Side-chain swaps in a minibinder against a Herbaspirillum HPt domain-containing protein

Target sequence: MMPRYQHINPAVLLDAAGQDIPTFLELSATFLDIAPPMYERLHHAIAAGQAADVTLQSHSLKGTVALIGADQLATMLGRIEALSRTASLGEIHALWADLAQVYKETIAEVHLSIRHFQKSAGCSDDSRAG

Starting binder sequence: MEELKEKLEILLEEIEEIQKDILENFAAIREVNKEVREAGEEEKEAAEEEAEVKKRLILEQIKIYVAQFEDLVEEYEEALEEFLEEERREQ

Predicted structure:
């Protein structure tokens, strides 16, 4: 039974993986390798007040989170991107706490999906155990 | 100062290129899986075997790009800190 996800849509990455669970798991792990450094670069750009860098970093992270169907996070990153184009840094700072929380929940859900699909791949026949 | 500014610009371009390469490899896996879906029933087993080889190679390439990406991000962060320190000293 698949968990109820609020922040990701595993069907997006499963479709890319051709419904192949091992491939889905490797792509999910790749996402977890690249998204946190991108998130930290965005945070640094915002803290430094570098609006042009915020535009670039928010656009890049938005494209990356779309791979896991993180529609809410992608929308928030698009909002950050739009605000950075008008150098509305105060509004960006005001949105950051909400974005950081949604990002944290998104990452947690990726971990949850990995655990769910590992279970499906590895132990569907309990009578065998092996 | 101007050298640090140029270094930052070059690093950002390299980071963007690596990110693009990673995303293109995700799309390549999608295309490999599409080929399997479109294979006829008689060819399905052979298509699946071929796709497994291709996907393994693409996943290994992704790992290489991720390592390069992480190195570039570190280099960018160090250069940015140095640039900001120089800005303060020139005041």
């Amino acid at each position: 039974m698949m968990p109820r996800y609020q922040h990701i849509n595993p069907a997006v990455l499963l479709d890319a993986a051709g419904q192949d669970i091992p491939t889905f798991l490797e792509l999910s792990a790749t996402f977890l390798d690249i998204a946190p450094p991108m998130y930290e670069r965005l945070h640094h750009a915002i803290a430094a007040g570098q609006a042009a860098d915020v535009t670039l970093q928010s656009h890049s992270l938005k494209g990356t989170v779309a791979l896991i169907g993180a529609d809410q996070l992608a929308t928030m990153l698009g909002r950050i991107e739009a605000l950075s184009r008008t150098a509305s840094l105060g509004e960006i700072h005001a949105l950051w706490a909400d974005l950081a929380q949604v990002y944290k929940e998104t990452i947690a859900e990726v971990h949850l999906s990995i655990r769910h699909f590992q279970k499906s791949a590895g132990c569907s026949d309990d009578s065998r155990a092996g | 100062m101007e050298e640090l500014k140029e270094k930052l610009e070059i690093l950002l371009e390299e980071i963007e290129e690596i990110q693009k390469d990673i995303l293109e490899n995700f799309a390549a896996i999608r295309e490999v899986n599409k080929e399997v879906r479109e294979a006829g029933e008689e060819e399905k087993e052979a298509a699946e075997e071929e796709a497994e080889v291709k996907k393994r190679l693409i996943l290994e390439q992704i790992k290489i790009y991720v390592a390069q990406f992480e190195d570039l991000v570190e280099e960018y962060e160090e250069a940015l800190e140095e640039f900001l320190e120089e800005e303060r000293r020139e005041q």

All structures and effects on binding here are computed rather than measured, with each outcome reflecting how a structure prediction model judges the interface.

1. What happens when the binder takes E16->S in helix 1, with I62->V and E77->K in helix 2? Result: the variant ranks worse than the starting design, which stays the parent. In that design, E16 rests against target L56, I62 meets target T30, and E77 grazes target R41. The variant cannot be placed reliably, so lost packing from the shorter side chains is only a possible cause.

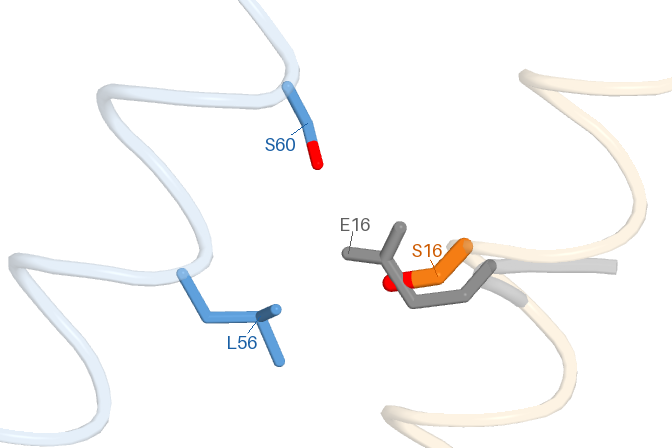
E16->S near target L56 and S60, with the variant overlaid on the parent's pose, the old side chain gray, the new one orange and target residues blue. These views use one predicted model apiece and draw its polar contacts as dashes; only those that persist from model to model count as bonds in the text.

2. How does helix 1 respond to L12->K, I15->Y and I29->Y? Result: the trio underperforms in silico. The parent's L12 and I29 touch target L56 and L27 respectively, while I15 skims target R41. Charge and bulky rings may suit those leucines poorly, but the new contacts are uncertain.

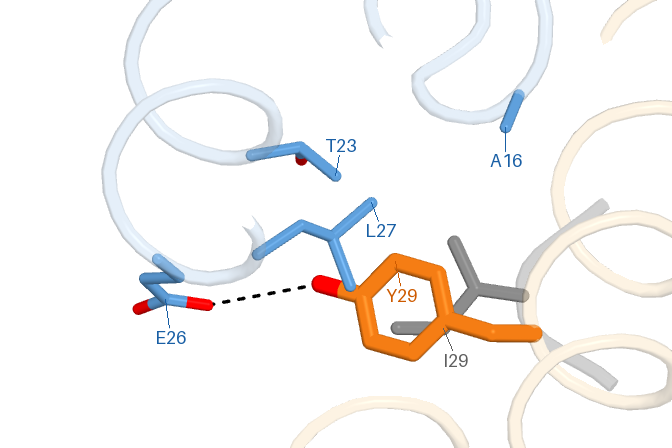
I29->Y beside target A16, T23, E26 and L27.

3. What about R30->A in helix 1, with V73->L and E77->Q in helix 2? Result: the ranking is about level, and the parent is kept. A30 retains the arginine's contact with target A16 and adds a backbone hydrogen bond to it. L73 and Q77 meet target R41 much as before. The binder shifts, and gains at target L56 and S60 may offset losses at target T30, I34 and M38.

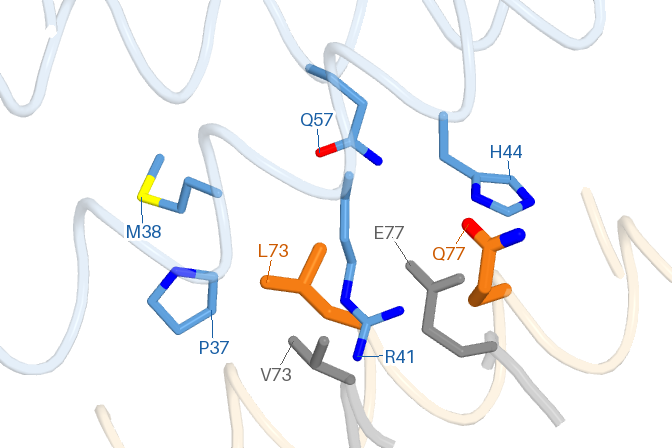
V73->L and E77->Q near target P37, R41 and Q57.

4. Does the single swap L23->H in helix 1 make a difference? Result: it ranks better, giving a new parent. The leucine touches target L67, whereas the histidine reaches both target G63 and L67. Its flat ring may fit the space over the glycine. The pose also moves, giving binder K55 a salt bridge to target D20, so the benefit need not be local.

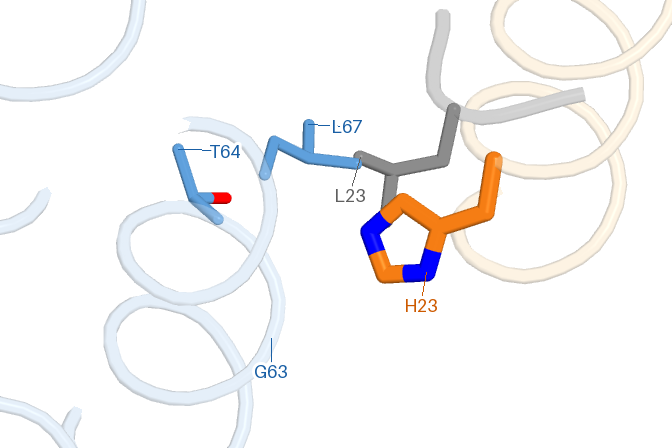
L23->H with target G63, T64 and L67.

5. What does F69->D do in helix 2? Result: the design ranks worse. The parent's phenylalanine lies against target M38 and S60, and with aspartate no dependable pose emerges. A short, charged side chain probably cannot replace a ring against the nonpolar methionine.

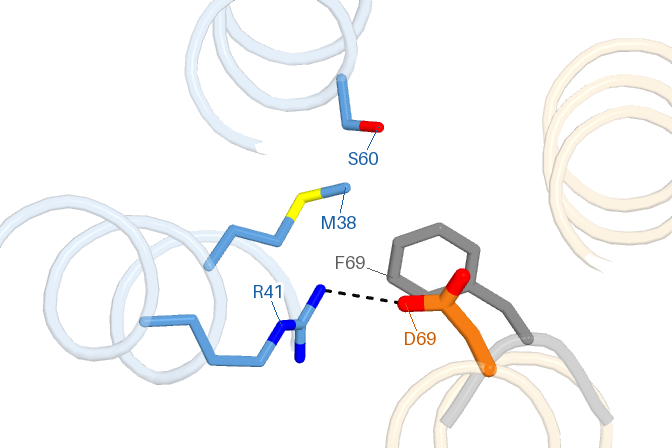
F69->D near target M38, R41 and S60.

6. Suppose F69->L comes with L59->N, also in helix 2, and L12->W in helix 1? Result: this step underperforms the parent in silico. Beforehand, L12, L59 and F69 contact target L56, E26 and M38 respectively. Afterwards the binder's placement is unclear, and no one swap can be blamed.

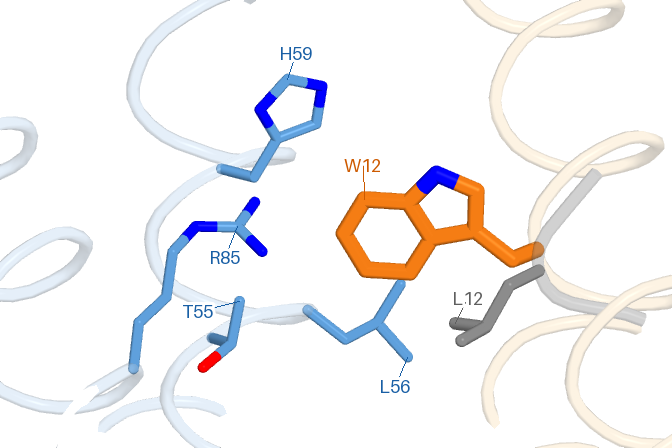
L12->W among target T55, L56, H59 and R85.

7. How do R56->A, L59->R and L84->K fare along helix 2? Result: they rank far worse. In the parent, R56 forms a salt bridge with target E26, L59 leans on that glutamate, and L84 brushes target Q50. Arginine at 59 may fail to replace both the bridge and the packing, though there is no reliable pose to check.

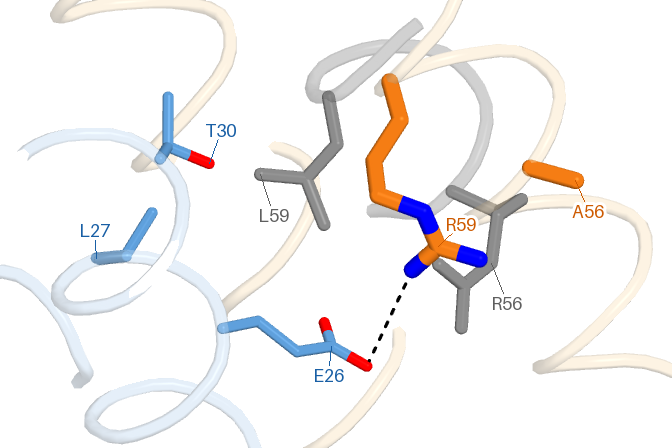
L59->R and R56->A by target E26, L27 and T30.

8. What follows from H23->F and I29->S in helix 1, plus V66->F in helix 2? Result: a worse ranking, with the binder's position unresolved. The parent sets H23 against target G63 and L67, I29 against target T23 and L27, and V66 against target I34. Serine may give up nonpolar contact, or the phenylalanines may crowd the surface.

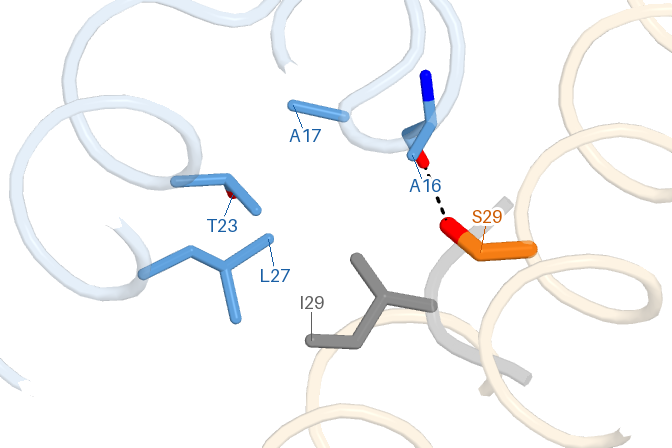
I29->S near target A16, A17, T23 and L27.

9. Where do N33->S in helix 1 and K63->P and Y65->N in helix 2 lead? Result: the variant far outperforms the parent in silico and replaces it. S33 keeps the asparagine's hydrogen bond to the backbone of target A17 but loses its contact with target G18. Binder positions 63 and 65 have no consistent target partner before or after, and binder K55 loses a hydrogen bond to target T23. These contacts do not explain the gain.

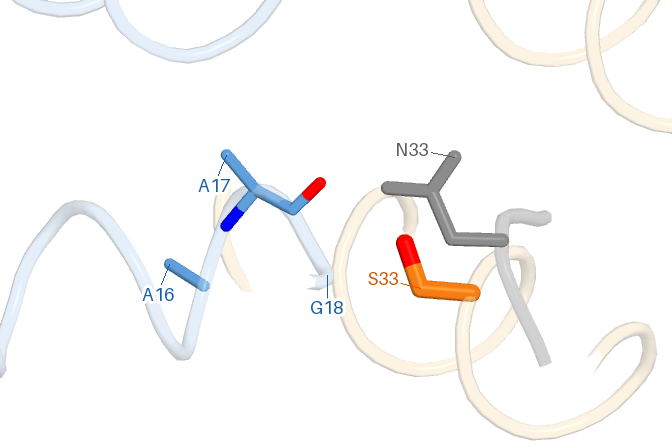
N33->S alongside target A16, A17 and G18.

10. How does L12->M alone in helix 1 compare? Result: it ranks worse. Both side chains touch target L56, so the contacts offer no clear reason. Perhaps flexible methionine fits less snugly than branched leucine.

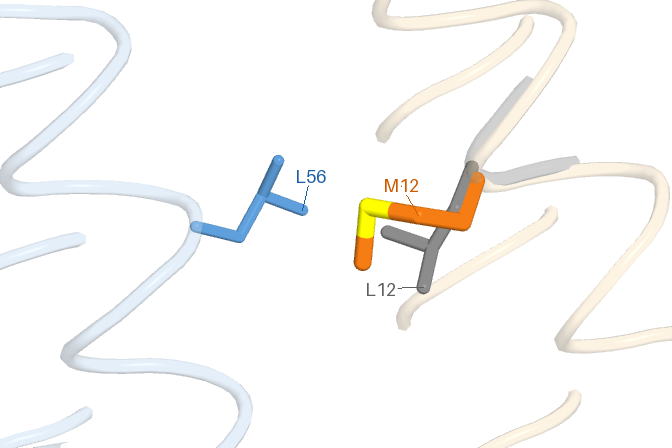
L12->M next to target L56.

11. What if I22->L and I29->Y in helix 1 join Y76->I in helix 2? Result: the design ranks far worse and cannot be positioned with confidence. In the parent, I22 grazes target I34, I29 meets target L27, and Y76 covers target L56. Tyrosine at 29 may be too large, as step 2 also suggests, but neither step isolates it.

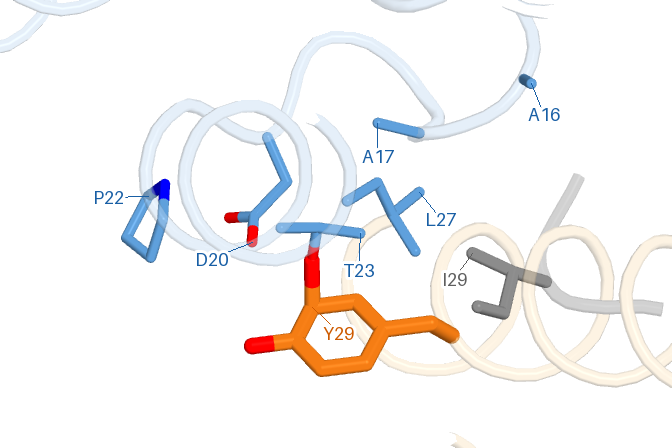
I29->Y near target A17, D20, T23 and L27.

12. What comes of I15->L in helix 1, with L59->E and F69->L in helix 2? Result: the set underperforms heavily in silico. The original residues contact target L56, E26 and M38 respectively. Glutamate at 59 could repel target E26, although the variant's pose is too uncertain to confirm this.

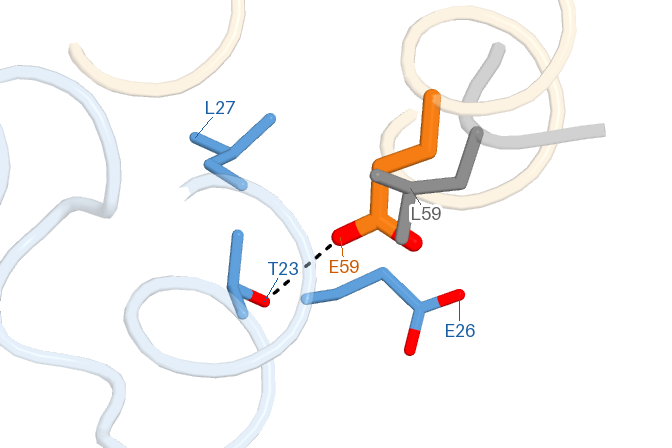
L59->E with target T23, E26 and L27.

13. And F26->I in helix 1, with E70->I and E77->A in helix 2? Result: a far worse ranking, without a trustworthy pose. The parent's F26 nestles among target L13, L27, T30 and L67. Its E70 forms a salt bridge with target R41, and its E77 hydrogen-bonds to target Q57. Underfilling the nonpolar pocket and removing those polar links could both contribute.

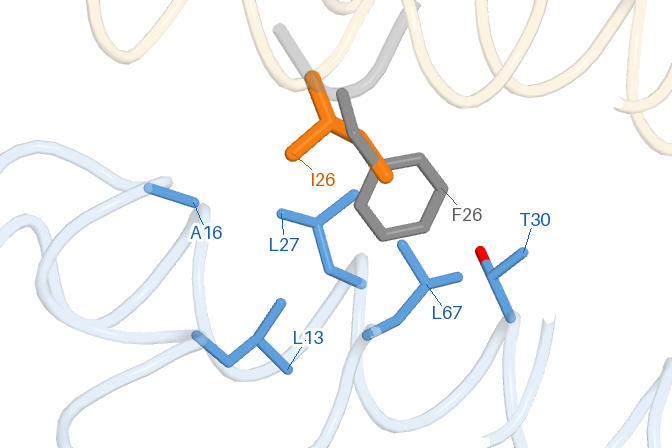
F26->I among target L13, A16, L27, T30 and L67.

14. How does the binder take E16->Q and I18->V in helix 1, with P63->R in helix 2? Result: it ranks better and becomes the parent. None of the old residues touches the target consistently. Now R63 forms a salt bridge with target E26, Q16 skims target L56 and Q57, and V18 still lacks a partner. The charge pair may help, but the pose also shifts, bringing binder Q19 to target M38 and R41, and binder I22 to target I34.

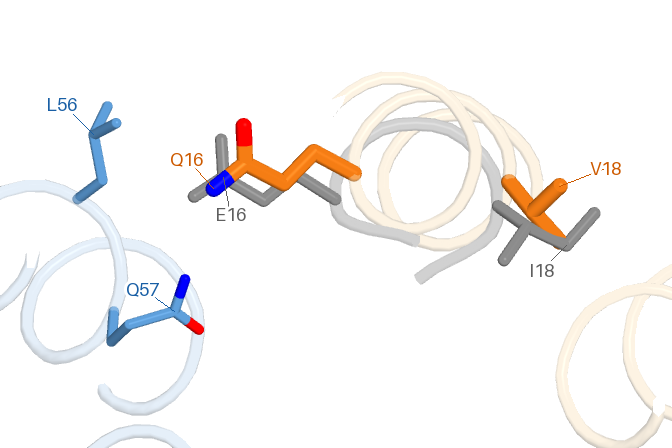
E16->Q and I18->V with target L56 and Q57, the old binder overlaid on the new pose.

15. What is the effect of R30->M in helix 1, with K55->E and F69->W in helix 2? Result: the variant underperforms by a wide margin in silico. M30 preserves the contact with target A16, but E55 loses the lysine's hydrogen bond to the backbone of target A17. The larger ring at 69 keeps target P37 while trading target I34 for M38. Either change might matter.

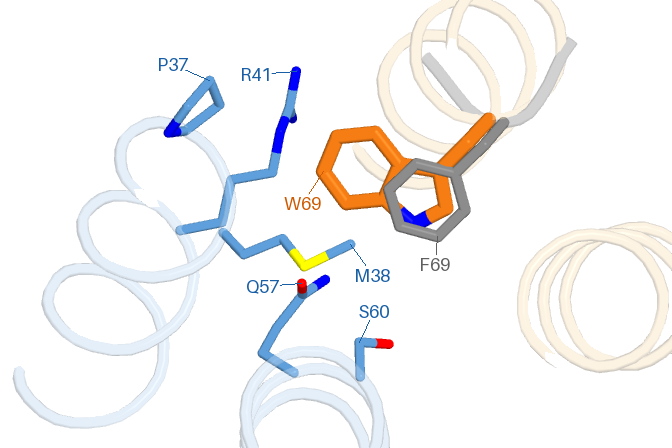
F69->W near target P37, M38 and R41, the old binder overlaid on the new pose.

16. What does E70->P do by itself in helix 2? Result: it ranks far worse. The glutamate sits near target D33, a like charge, while proline has no lasting target contact. Binder Q19 also loses target M38 and R41, and binder H23 loses target T64. Proline may distort the helix here, although the gain in step 9 shows it can be tolerated at position 63.

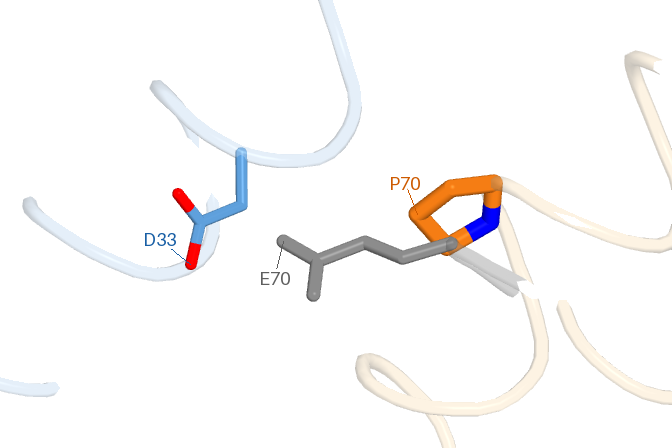
E70->P beside target D33.

17. How about I22->E and R30->E in helix 1, with Y76->N in helix 2? Result: the design ranks far worse, and its placement is doubtful. The parent's I22 and R30 rest on target I34 and A16 respectively, while Y76 brushes target R41. Acidic groups plausibly make poor partners for the isoleucine and alanine.

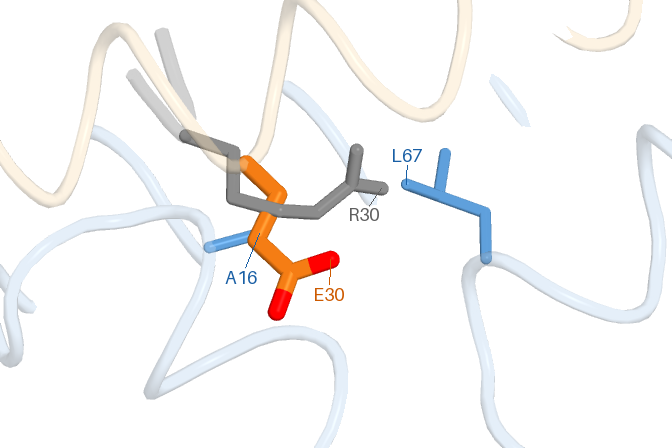
R30->E near target A16 and L67.

18. What happens with Q19->L in helix 1, plus V73->D and L84->E in helix 2? Result: the variant outperforms the parent in silico and is kept. L19 gives up the glutamine's hydrogen bond to target R41 but touches target I34 as well as M38. D73 keeps the valine's contact with target P37 and adds a salt bridge to target R41. E84 hydrogen-bonds to target H44, where leucine has no regular partner. Each match looks chemically suitable, but their contributions cannot be separated.

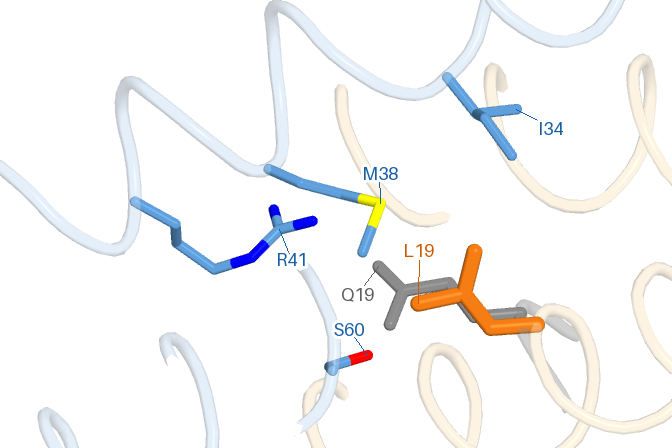
Q19->L with target I34, M38, R41 and S60.

The best design comes from step 18 and ranks far better than the start, with a confidently predicted interface. It carries E16->Q, I18->V, Q19->L, L23->H, N33->S, K63->R (by way of proline), Y65->N, V73->D and L84->E.

Final binder sequence: MEELKEKLEILLEEIQEVLKDIHENFAAIREVSKEVREAGEEEKEAAEEEAEVKKRLILEQIRINVAQFEDLDEEYEEALEEFEEEERREQ

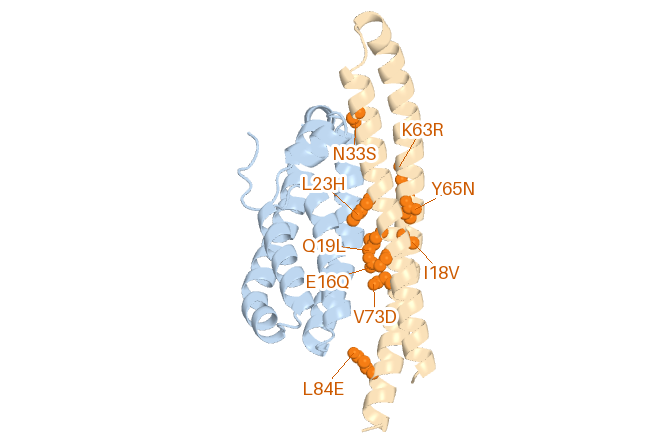
The final complex, with the target pale blue, the binder pale orange and side chains that differ from the start as orange spheres.

So what does this target want from a binder? The predictions favor a nonpolar core: binder F26 among target L13, L27, T30 and L67, binder I29 and L59 against target L27, and binder L19, I22 and F69 on the patch formed by target I34, P37 and M38. They also favor histidine at binder position 23, beside target G63 and T64, the only improvement traced to a single swap.

Around that core, the better-ranked designs offer complementary polar groups. Binder R63 pairs with target E26, binder D73 with target R41, and binder E84 with target H44. Binder Q16 hydrogen-bonds to target S60, while binder S33 and K55 reach the target backbone from A16 to G18.

On the binder, the predictions disfavor aspartate at 69, methionine at 12 and especially proline at 70. With less certainty, since these swaps come in groups, they also argue against tyrosine or serine at 29, polar or charged residues at 59, acids at 22, 30 or 55, and other replacements for the phenylalanines at 26 and 69.